The binder covers a patch of a DUF985 domain-containing protein where hydrophobic side chains on a few strands lie beside loops and a short helical turn, with charged residues around the rim. It is a 69-residue minibinder that lays two helices across this surface. Every structure and outcome here is computed, and no binding has been measured.

Target sequence: MVDELTADEIRTLLRLEPHATCGSVRITYLSAQSIAAGGLPPPFSDARPMGSALYFMVTPTAPVRLHRIRNDQLYHYYLGDPLEVLLLRSDGTTDRVVVGPNLRGGEHLQLFIPGDTFHTARVMGRRRWFLGASTEWPGVVPADVETGNVEELAAKYPSIAADLRAIAASVRHDRGSA

Starting binder: SSIFKDKDPSEEVKAFYRFFMQLYKIAKRSGSEGGRKIARILLKEFLKYLKRNGYSYDEEVVKALLSER

Predicted structure:
């Protein structure tokens, strides 16, 4: 029943909006408590909210665009098709992890993404939509987010260069642009 | 009405501005001293983001955000 929903229905029901990096999003939690400047290790130099969370939905034309955040985060599977996440590790290695419900097939209900780790993601399986959440510590502010240069990172991580380019090329701007 | 002063923002920067505004409104709507503190943190960090990316900002828009109650 839930898996029969369309992406447009999910966007309406959950009040999701286009996001800079993560498909369509609704911020579901932003702590009103803060950690004072000096309370967090580098690279944090100023105060931050204690935590934040959001719903996010990925479709074939609205992937998770190549980026990193300073904050530690978890991706969580809720509904729909699985999400393939490509992680570009600081030691030069890469990982492919599938966030999804098929536990017997090695999919994960949660994925930890350490702070400052470039990543990108696309929906798999039936390629309808992935619905999940990101939880972040400390809470994310826009200054914590860095978009990745696709060609620069493809040169540094050649084994996934074709995947990075394919995900970047999949982006469409037909949802309310103009 | 735009926070951007001297040049038109890229689509990416517009998306980050919308993200900032969403967070800012959530913090302000809490109605608490903690929420107002978070709102000030968000604004400070967004202005740093703009400067780092080569954008100047409209001081009157910033003053309007700070004067909301």

Each trial makes its swaps in the current lead, initially the starting binder, and is judged against it. Swapped residues always belong to the binder.

Trial 1 swaps phenylalanine 16 to valine and arginine 52 to glutamine. Phe16, on the first helix, rests on target Ala20, Pro142, Val145 and Thr147, while Arg52, on the second, grazes target Ala143. The predicted effect is negative. Val16 only brushes target Ala20 and Pro142, and Gln52 makes no lasting contact. Valine may be too short to fill this space.

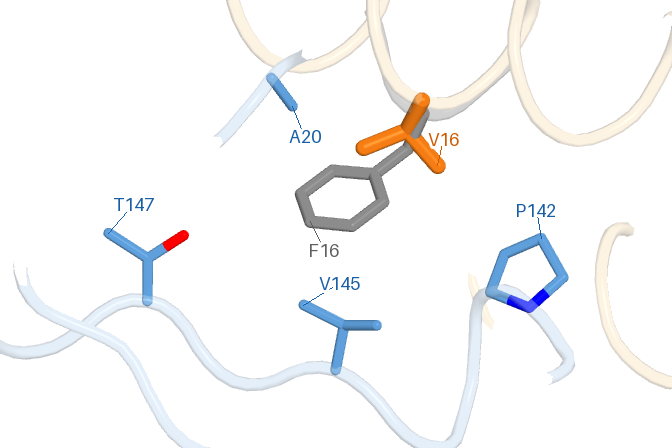
Phenylalanine 16 to valine by target Ala20, Pro142, Val145 and Thr147, with the old side chain gray, the new one orange and the target's residues blue. In every panel, a dashed line is a polar contact in that particular model; the discussion ignores those that don't recur across predictions.

Trial 2 swaps phenylalanine 16 to methionine, isoleucine 38 to valine and glutamate 45 to serine. Phe16 sits as before, and Ile38, on the second helix, touches target Leu30, Ala32, Ser34 and Pro49. Glu45 touches target Val141 and forms a salt bridge with Arg48, but lies near the like-charged Asp46. The modelled interface improves greatly, and this becomes the current lead. Met16 lies on target Pro142 and Val145, Val38 gives up Ser34, and Ser45 keeps Val141 while hydrogen bonding to the Ala143 backbone. That bond and relief from charge repulsion may help, though no swap can be credited alone.

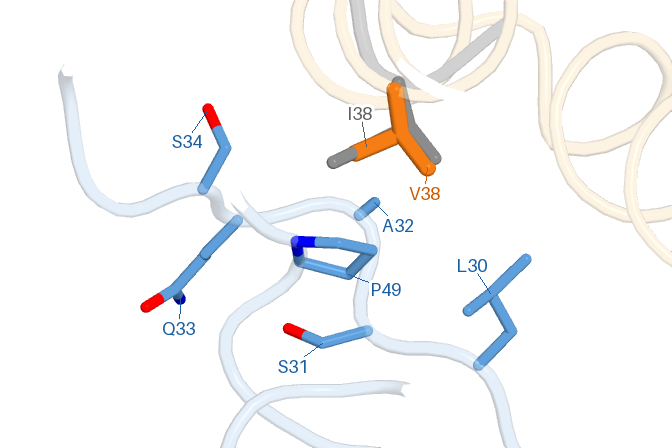
Isoleucine 38 to valine, with target Leu30, Ser31, Ala32, Gln33, Ser34 and Pro49.

Trial 3 swaps glycine 35 to isoleucine and phenylalanine 46 to tryptophan, both on the second helix. Gly35 skims target Ala32, and Phe46 rests on target Pro142. By the model, this design is far less likely to bind. It cannot be placed reliably on the target, perhaps because one or both larger side chains lack room.

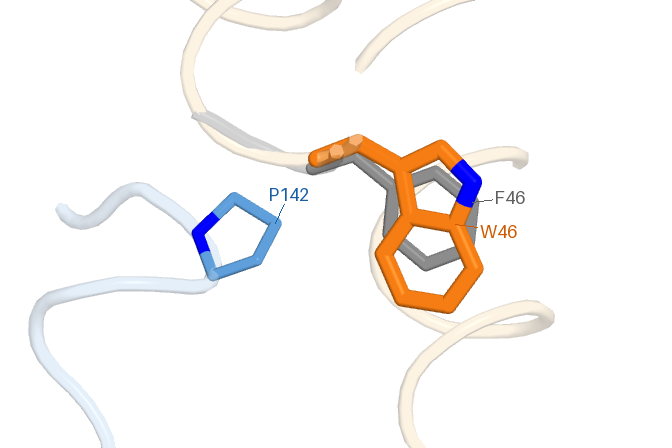
Phenylalanine 46 to tryptophan, with target Pro142.

Trial 4 takes glycine 35, beside target Ala32, to proline, and isoleucine 41, against target Ala47 and Arg48, to valine. The modelled interface deteriorates sharply. Pro35 sits on target Ala32, and Val41 keeps only Ala47. Proline may strain the helix, and valine offers less surface for packing.

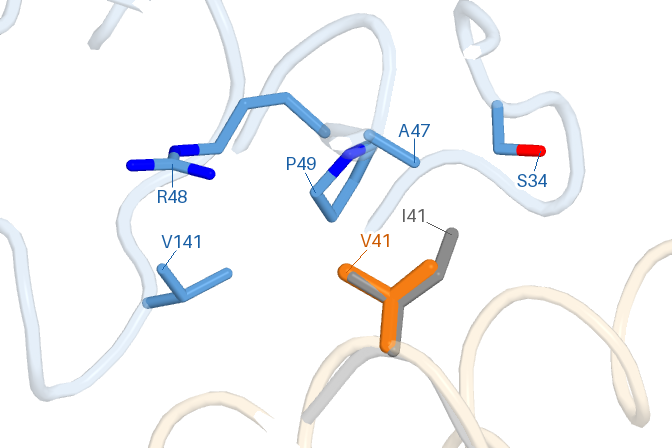
Isoleucine 41 to valine, with target Ser34, Ala47, Arg48, Pro49 and Val141.

Trial 5 swaps leucine 42 to glutamate and lysine 48 to alanine. Leu42 covers target Val141, and Lys48 forms a salt bridge with target Asp46. A much weaker binder is expected. Neither new residue holds on to the target, and binder Glu12 loses its hydrogen bond to target Thr147. Glutamate is probably a poor partner for a hydrophobic spot, and alanine cannot supply the charge pair.

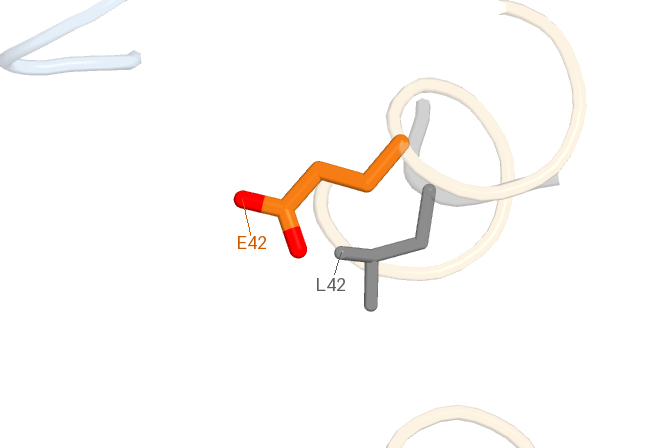
Leucine 42 to glutamate, with the old binder laid onto the new pose and no target residue near enough to draw.

Trial 6 swaps leucine 23 to methionine and alanine 27 to methionine on the first helix. Leu23 lies on target Ile27 and Leu30, and Ala27 just reaches Leu30. The predicted effect is positive, so both swaps are carried into the current lead. Met23 adds target Pro142, and Met27 settles on target Leu30 and Ala32, although binder Ile26 and Val38 let go of Leu30. Long, flexible side chains seem to fit this hydrophobic stretch well.

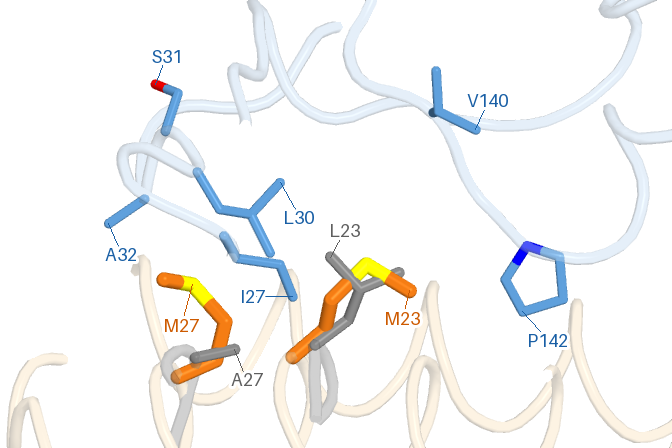
Leucine 23 and alanine 27 to methionine, with target Ile27, Leu30, Ser31, Ala32, Val140 and Pro142.

In trial 7 the swaps are glycine 34 to valine and leucine 42 to phenylalanine. Gly34 grazes target Ala32, and Leu42 covers target Val141. The predicted effect is strongly negative. No dependable binding position emerges, and added bulk at either site could be holding the second helix off the surface.

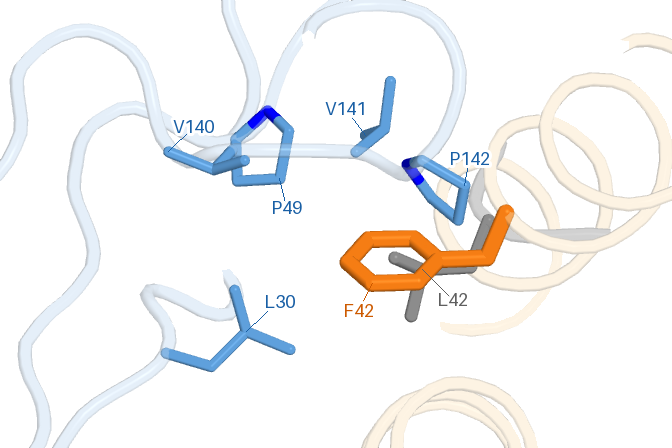
Leucine 42 to phenylalanine, with target Leu30, Pro49, Val140, Val141 and Pro142.

Trial 8 swaps proline 9 to valine, alanine 15 to asparagine and phenylalanine 19 to tyrosine. Pro9 is in a loop with no stable target contact. On the first helix, Ala15 touches target Ala20, and Phe19 lies against target His19, Val25, Ile27 and Leu54. The modelled interface is about as good as before, and the current lead stands. Val9 stays clear, Asn15 shifts to target Pro18 and His19, and Tyr19 keeps the ring's partners except Leu54. Gains and losses may cancel.

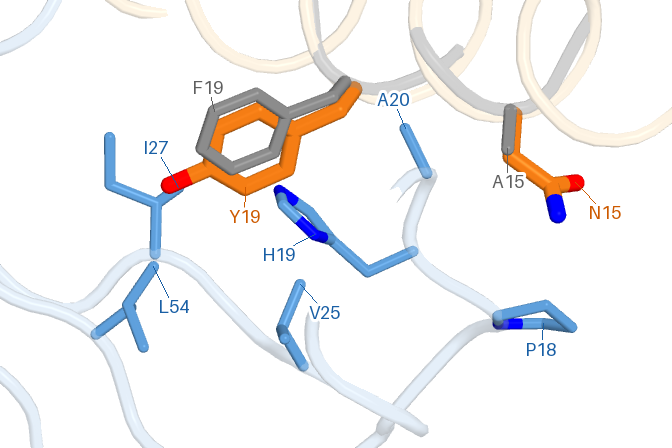
Phenylalanine 19 to tyrosine and alanine 15 to asparagine, with target Pro18, His19, Ala20, Val25, Ile27 and Leu54.

Trial 9 repeats alanine 15 to asparagine and phenylalanine 19 to tyrosine, adding isoleucine 3 to proline in a loop that does not engage the target. This design is expected to be a weaker binder. Asn15 touches target Pro18, His19 and Ala20, Tyr19 again misses Leu54, and Pro3 stays off the surface. The contacts do not explain the drop.

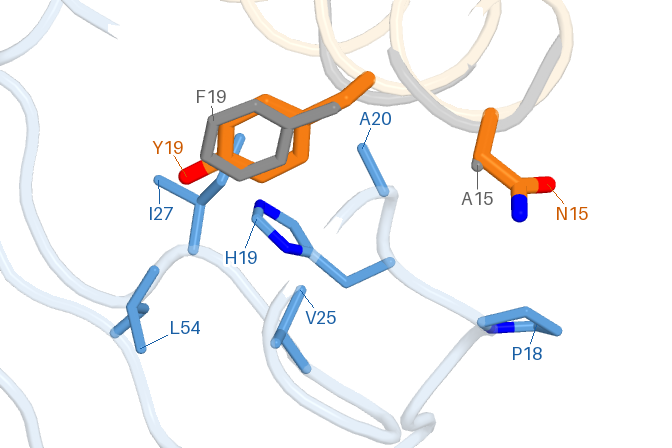
Alanine 15 to asparagine and phenylalanine 19 to tyrosine, beside target Pro18, His19, Ala20, Val25, Ile27 and Leu54.

Trial 10 swaps phenylalanine 19 to tryptophan, lysine 37 to glutamate and phenylalanine 46 to arginine. Phe19 occupies its site by target Val25 and Ile27, Lys37 brushes target Ser34, and Phe46 rests on target Pro142. Binding is much less likely, by the model. The binder shifts, with Trp19 adding target Arg26 and Glu37 meeting target Ala47, while Arg46 finds no steady partner. Binder Met16 also leaves target Pro142, and Glu12 leaves Thr147. Losing hydrophobic cover over the proline is a plausible cause.

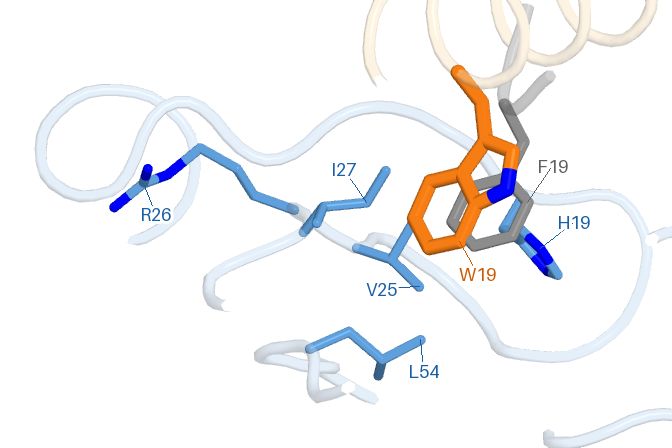
Phenylalanine 19 to tryptophan, with target His19, Val25, Arg26, Ile27 and Leu54.

Trial 11 pairs phenylalanine 19 to asparagine with glycine 35 to isoleucine. The ring lies on target His19, Val25, Ile27 and Leu54, and the glycine skims target Ala32. The modelled interface deteriorates severely, with no trustworthy placement. A small polar residue probably suits the ring's site poorly, but Ile35, shared with trial 3, could be enough alone.

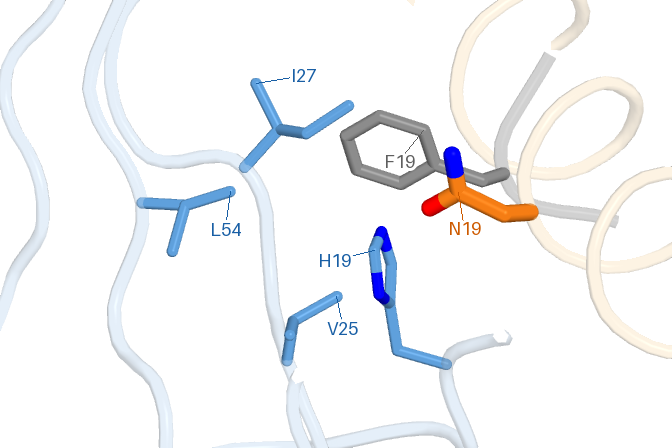
Phenylalanine 19 to asparagine, with target His19, Val25, Ile27 and Leu54.

Trial 12 swaps alanine 15 to lysine, isoleucine 41 to valine and serine 45 to isoleucine. Ala15 touches target Ala20, Ile41 touches target Ala47, and Ser45 meets target Val141 and bonds to the Ala143 backbone. The result is expected to be a far weaker binder. Lys15 and Val41 keep those partners, but the lysine nears the like-charged target Arg65. Ile45 moves to target Asp46, and binder Leu42 loses target Val141. Repulsion and the missing hydrogen bond may both contribute.

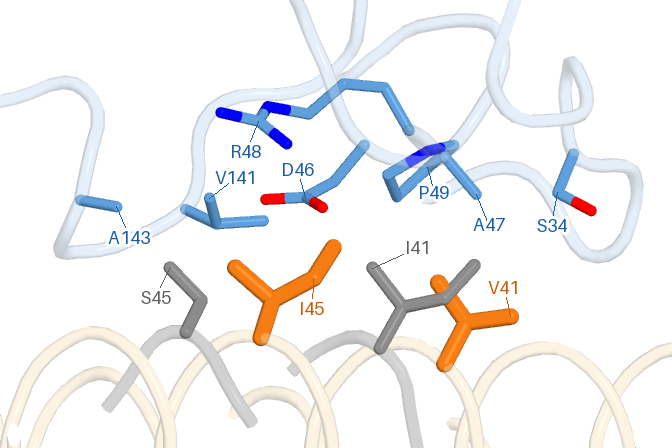
Serine 45 to isoleucine and isoleucine 41 to valine, with target Ser34, Asp46, Ala47, Arg48, Pro49, Val141 and Ala143.

Trial 13 swaps alanine 15 to asparagine, isoleucine 26 to leucine and leucine 43 to isoleucine. Ala15 touches target Ala20, Ile26 touches target Ile27, and Leu43 has no regular target partner. The predicted effect is neutral. Asn15 meets target Pro18 and His19, Leu26 only grazes target Ile27 and Leu30, and Ile43 stays clear. These positions appear to tolerate modest changes.

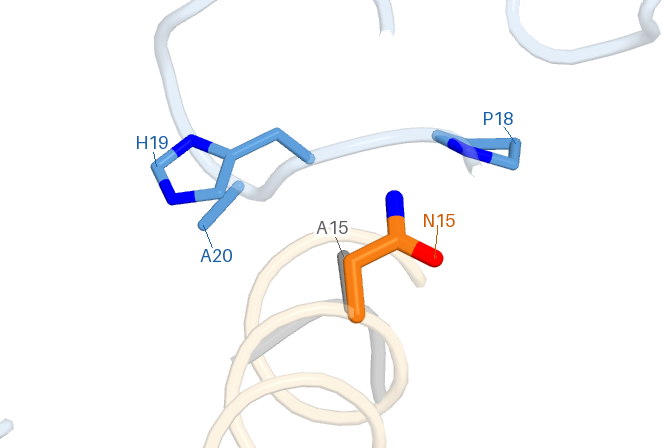
Alanine 15 to asparagine, with target Pro18, His19 and Ala20.

Trial 14 swaps alanine 15 to leucine, glutamine 22 to leucine and tyrosine 49 to phenylalanine. Ala15 touches target Ala20, Gln22 brushes target Glu17 and Ile27, and Tyr49 leans on target Pro142. By the model, binding is about as likely as before. Leu15 spreads over target Pro18, His19 and Ala20, Leu22 hardly reaches Ile27, and Phe49 keeps Pro142. The tyrosine hydroxyl seems dispensable.

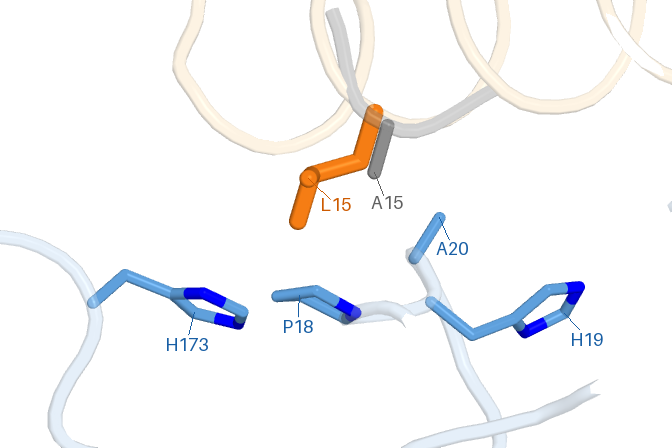
Alanine 15 to leucine, with target Pro18, His19, Ala20 and His173.

Trial 15 swaps methionine 16 to leucine, glycine 34 to phenylalanine and serine 45 to valine. Met16 lies on target Pro142 and Val145, Gly34 is beside Ala32, and Ser45 meets Val141 and the Ala143 backbone. The predicted effect is heavily negative, and the model finds no convincing complex. Phe34 may crowd the surface, and Val45 has no hydroxyl to bond with.

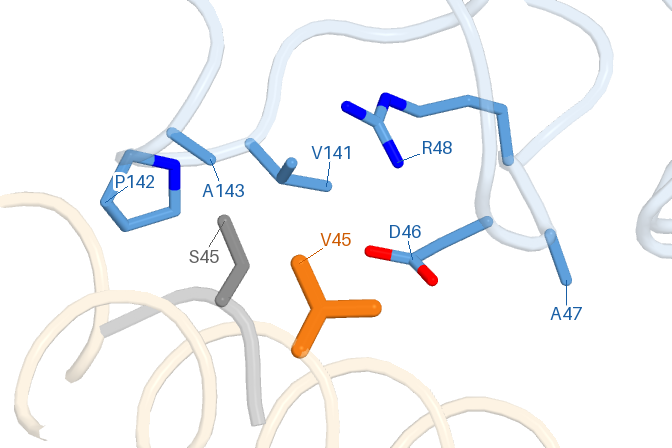
Serine 45 to valine, with target Asp46, Ala47, Arg48, Val141, Pro142 and Ala143.

Trial 16 makes just two swaps, alanine 15 to asparagine by target Ala20 and phenylalanine 19 to tyrosine by target His19, Val25, Ile27 and Leu54. The design is expected to bind about as well as the current lead. Asn15 moves to target Pro18 and His19, and Tyr19 gives up Leu54. Since the pair is neutral, the drop in trial 9 may trace to binder Pro3.

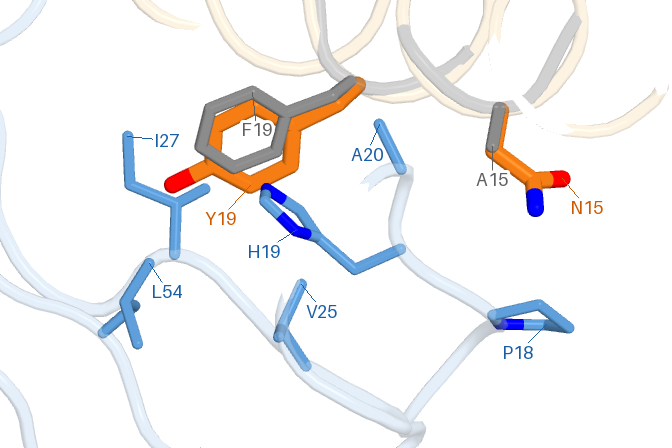
Phenylalanine 19 to tyrosine and alanine 15 to asparagine, among target Pro18, His19, Ala20, Val25, Ile27 and Leu54.

Trial 17 takes serine 10, a loop residue with no settled target contact, to proline, and alanine 15, on target Ala20, to asparagine. The modelled interface neither improves nor deteriorates appreciably. Pro10 stays clear, Asn15 again meets target Pro18 and His19, and binder Glu12 gains a salt bridge with target Arg65. Such rim contacts apparently add little.

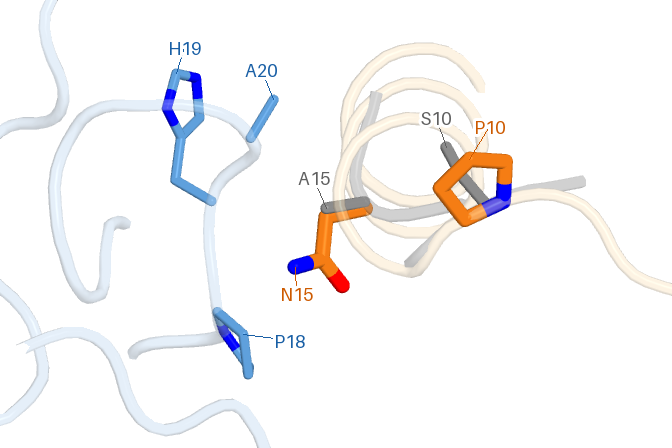
Alanine 15 to asparagine and serine 10 to proline, with target Pro18, His19 and Ala20.

Trial 18 swaps phenylalanine 19 to tryptophan and phenylalanine 20 to glutamate. Phe19 lies on target His19, Val25, Ile27 and Leu54, and Phe20 on target Pro142. The design is less likely to bind, by the model. Trp19 adds target Arg26, and Glu20 still touches Pro142. A charge against the proline may be costly, though the larger ring could share the blame.

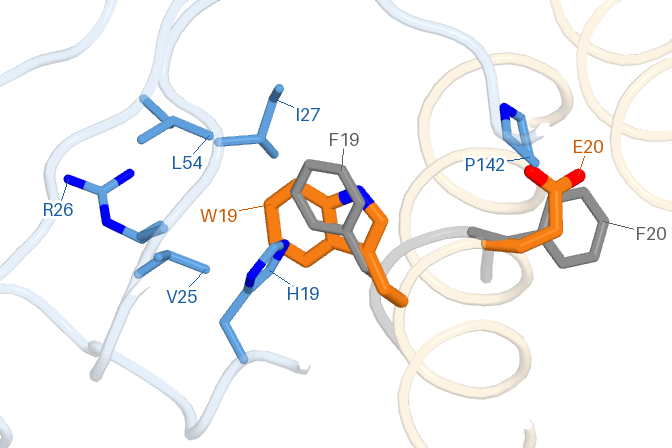
Phenylalanine 19 to tryptophan and phenylalanine 20 to glutamate, with target His19, Val25, Arg26, Ile27, Leu54 and Pro142.

The best design comes from trial 6 and carries Met16, Met23, Met27, Val38 and Ser45. Its interface is modelled with confidence, and it is expected to be a much stronger binder than the start.

Final binder: SSIFKDKDPSEEVKAMYRFFMQMYKIMKRSGSEGGRKVARILLKSFLKYLKRNGYSYDEEVVKALLSER

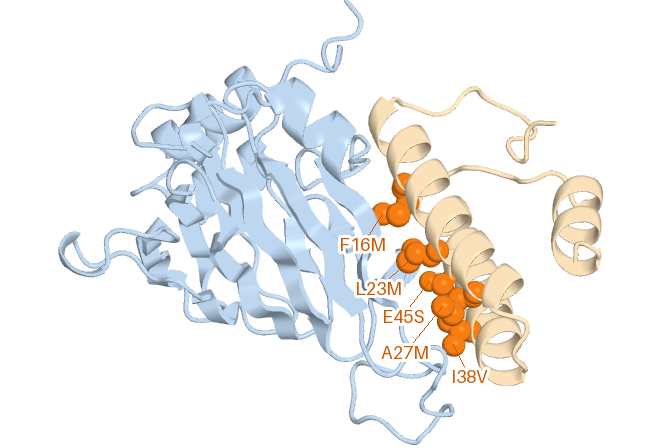
The whole final complex, with the target pale blue, the binder pale orange and side chains that differ from the start as orange spheres.

The predictions favor hydrophobic cover over target Pro142, supplied by binder Met16, Phe20, Met23, Phe46 and Tyr49, with Leu42 on the neighboring target Val141. They also favor a phenylalanine or tyrosine ring at binder position 19, against target Val25 and Ile27, and flexible methionines at 23 and 27 over target Leu30. Around this core, the best design has a small hydrogen-bonding serine at 45 for the target's Ala143 backbone, Ile41 on target Ala47, Glu12 on target Thr147 and Lys48 opposite target Asp46. Binder position 15 accepts alanine, asparagine or leucine.

Because the swaps came in groups, the warnings are tentative. The predictions argue against replacing binder Gly34 or Gly35, shortening positions 16 or 41 to valine, and putting a branched hydrophobic residue at 45. They also disfavor charges at binder positions 20, 42 and 46, larger side chains at 42 and 46, and like charges near target Asp46 or Arg65.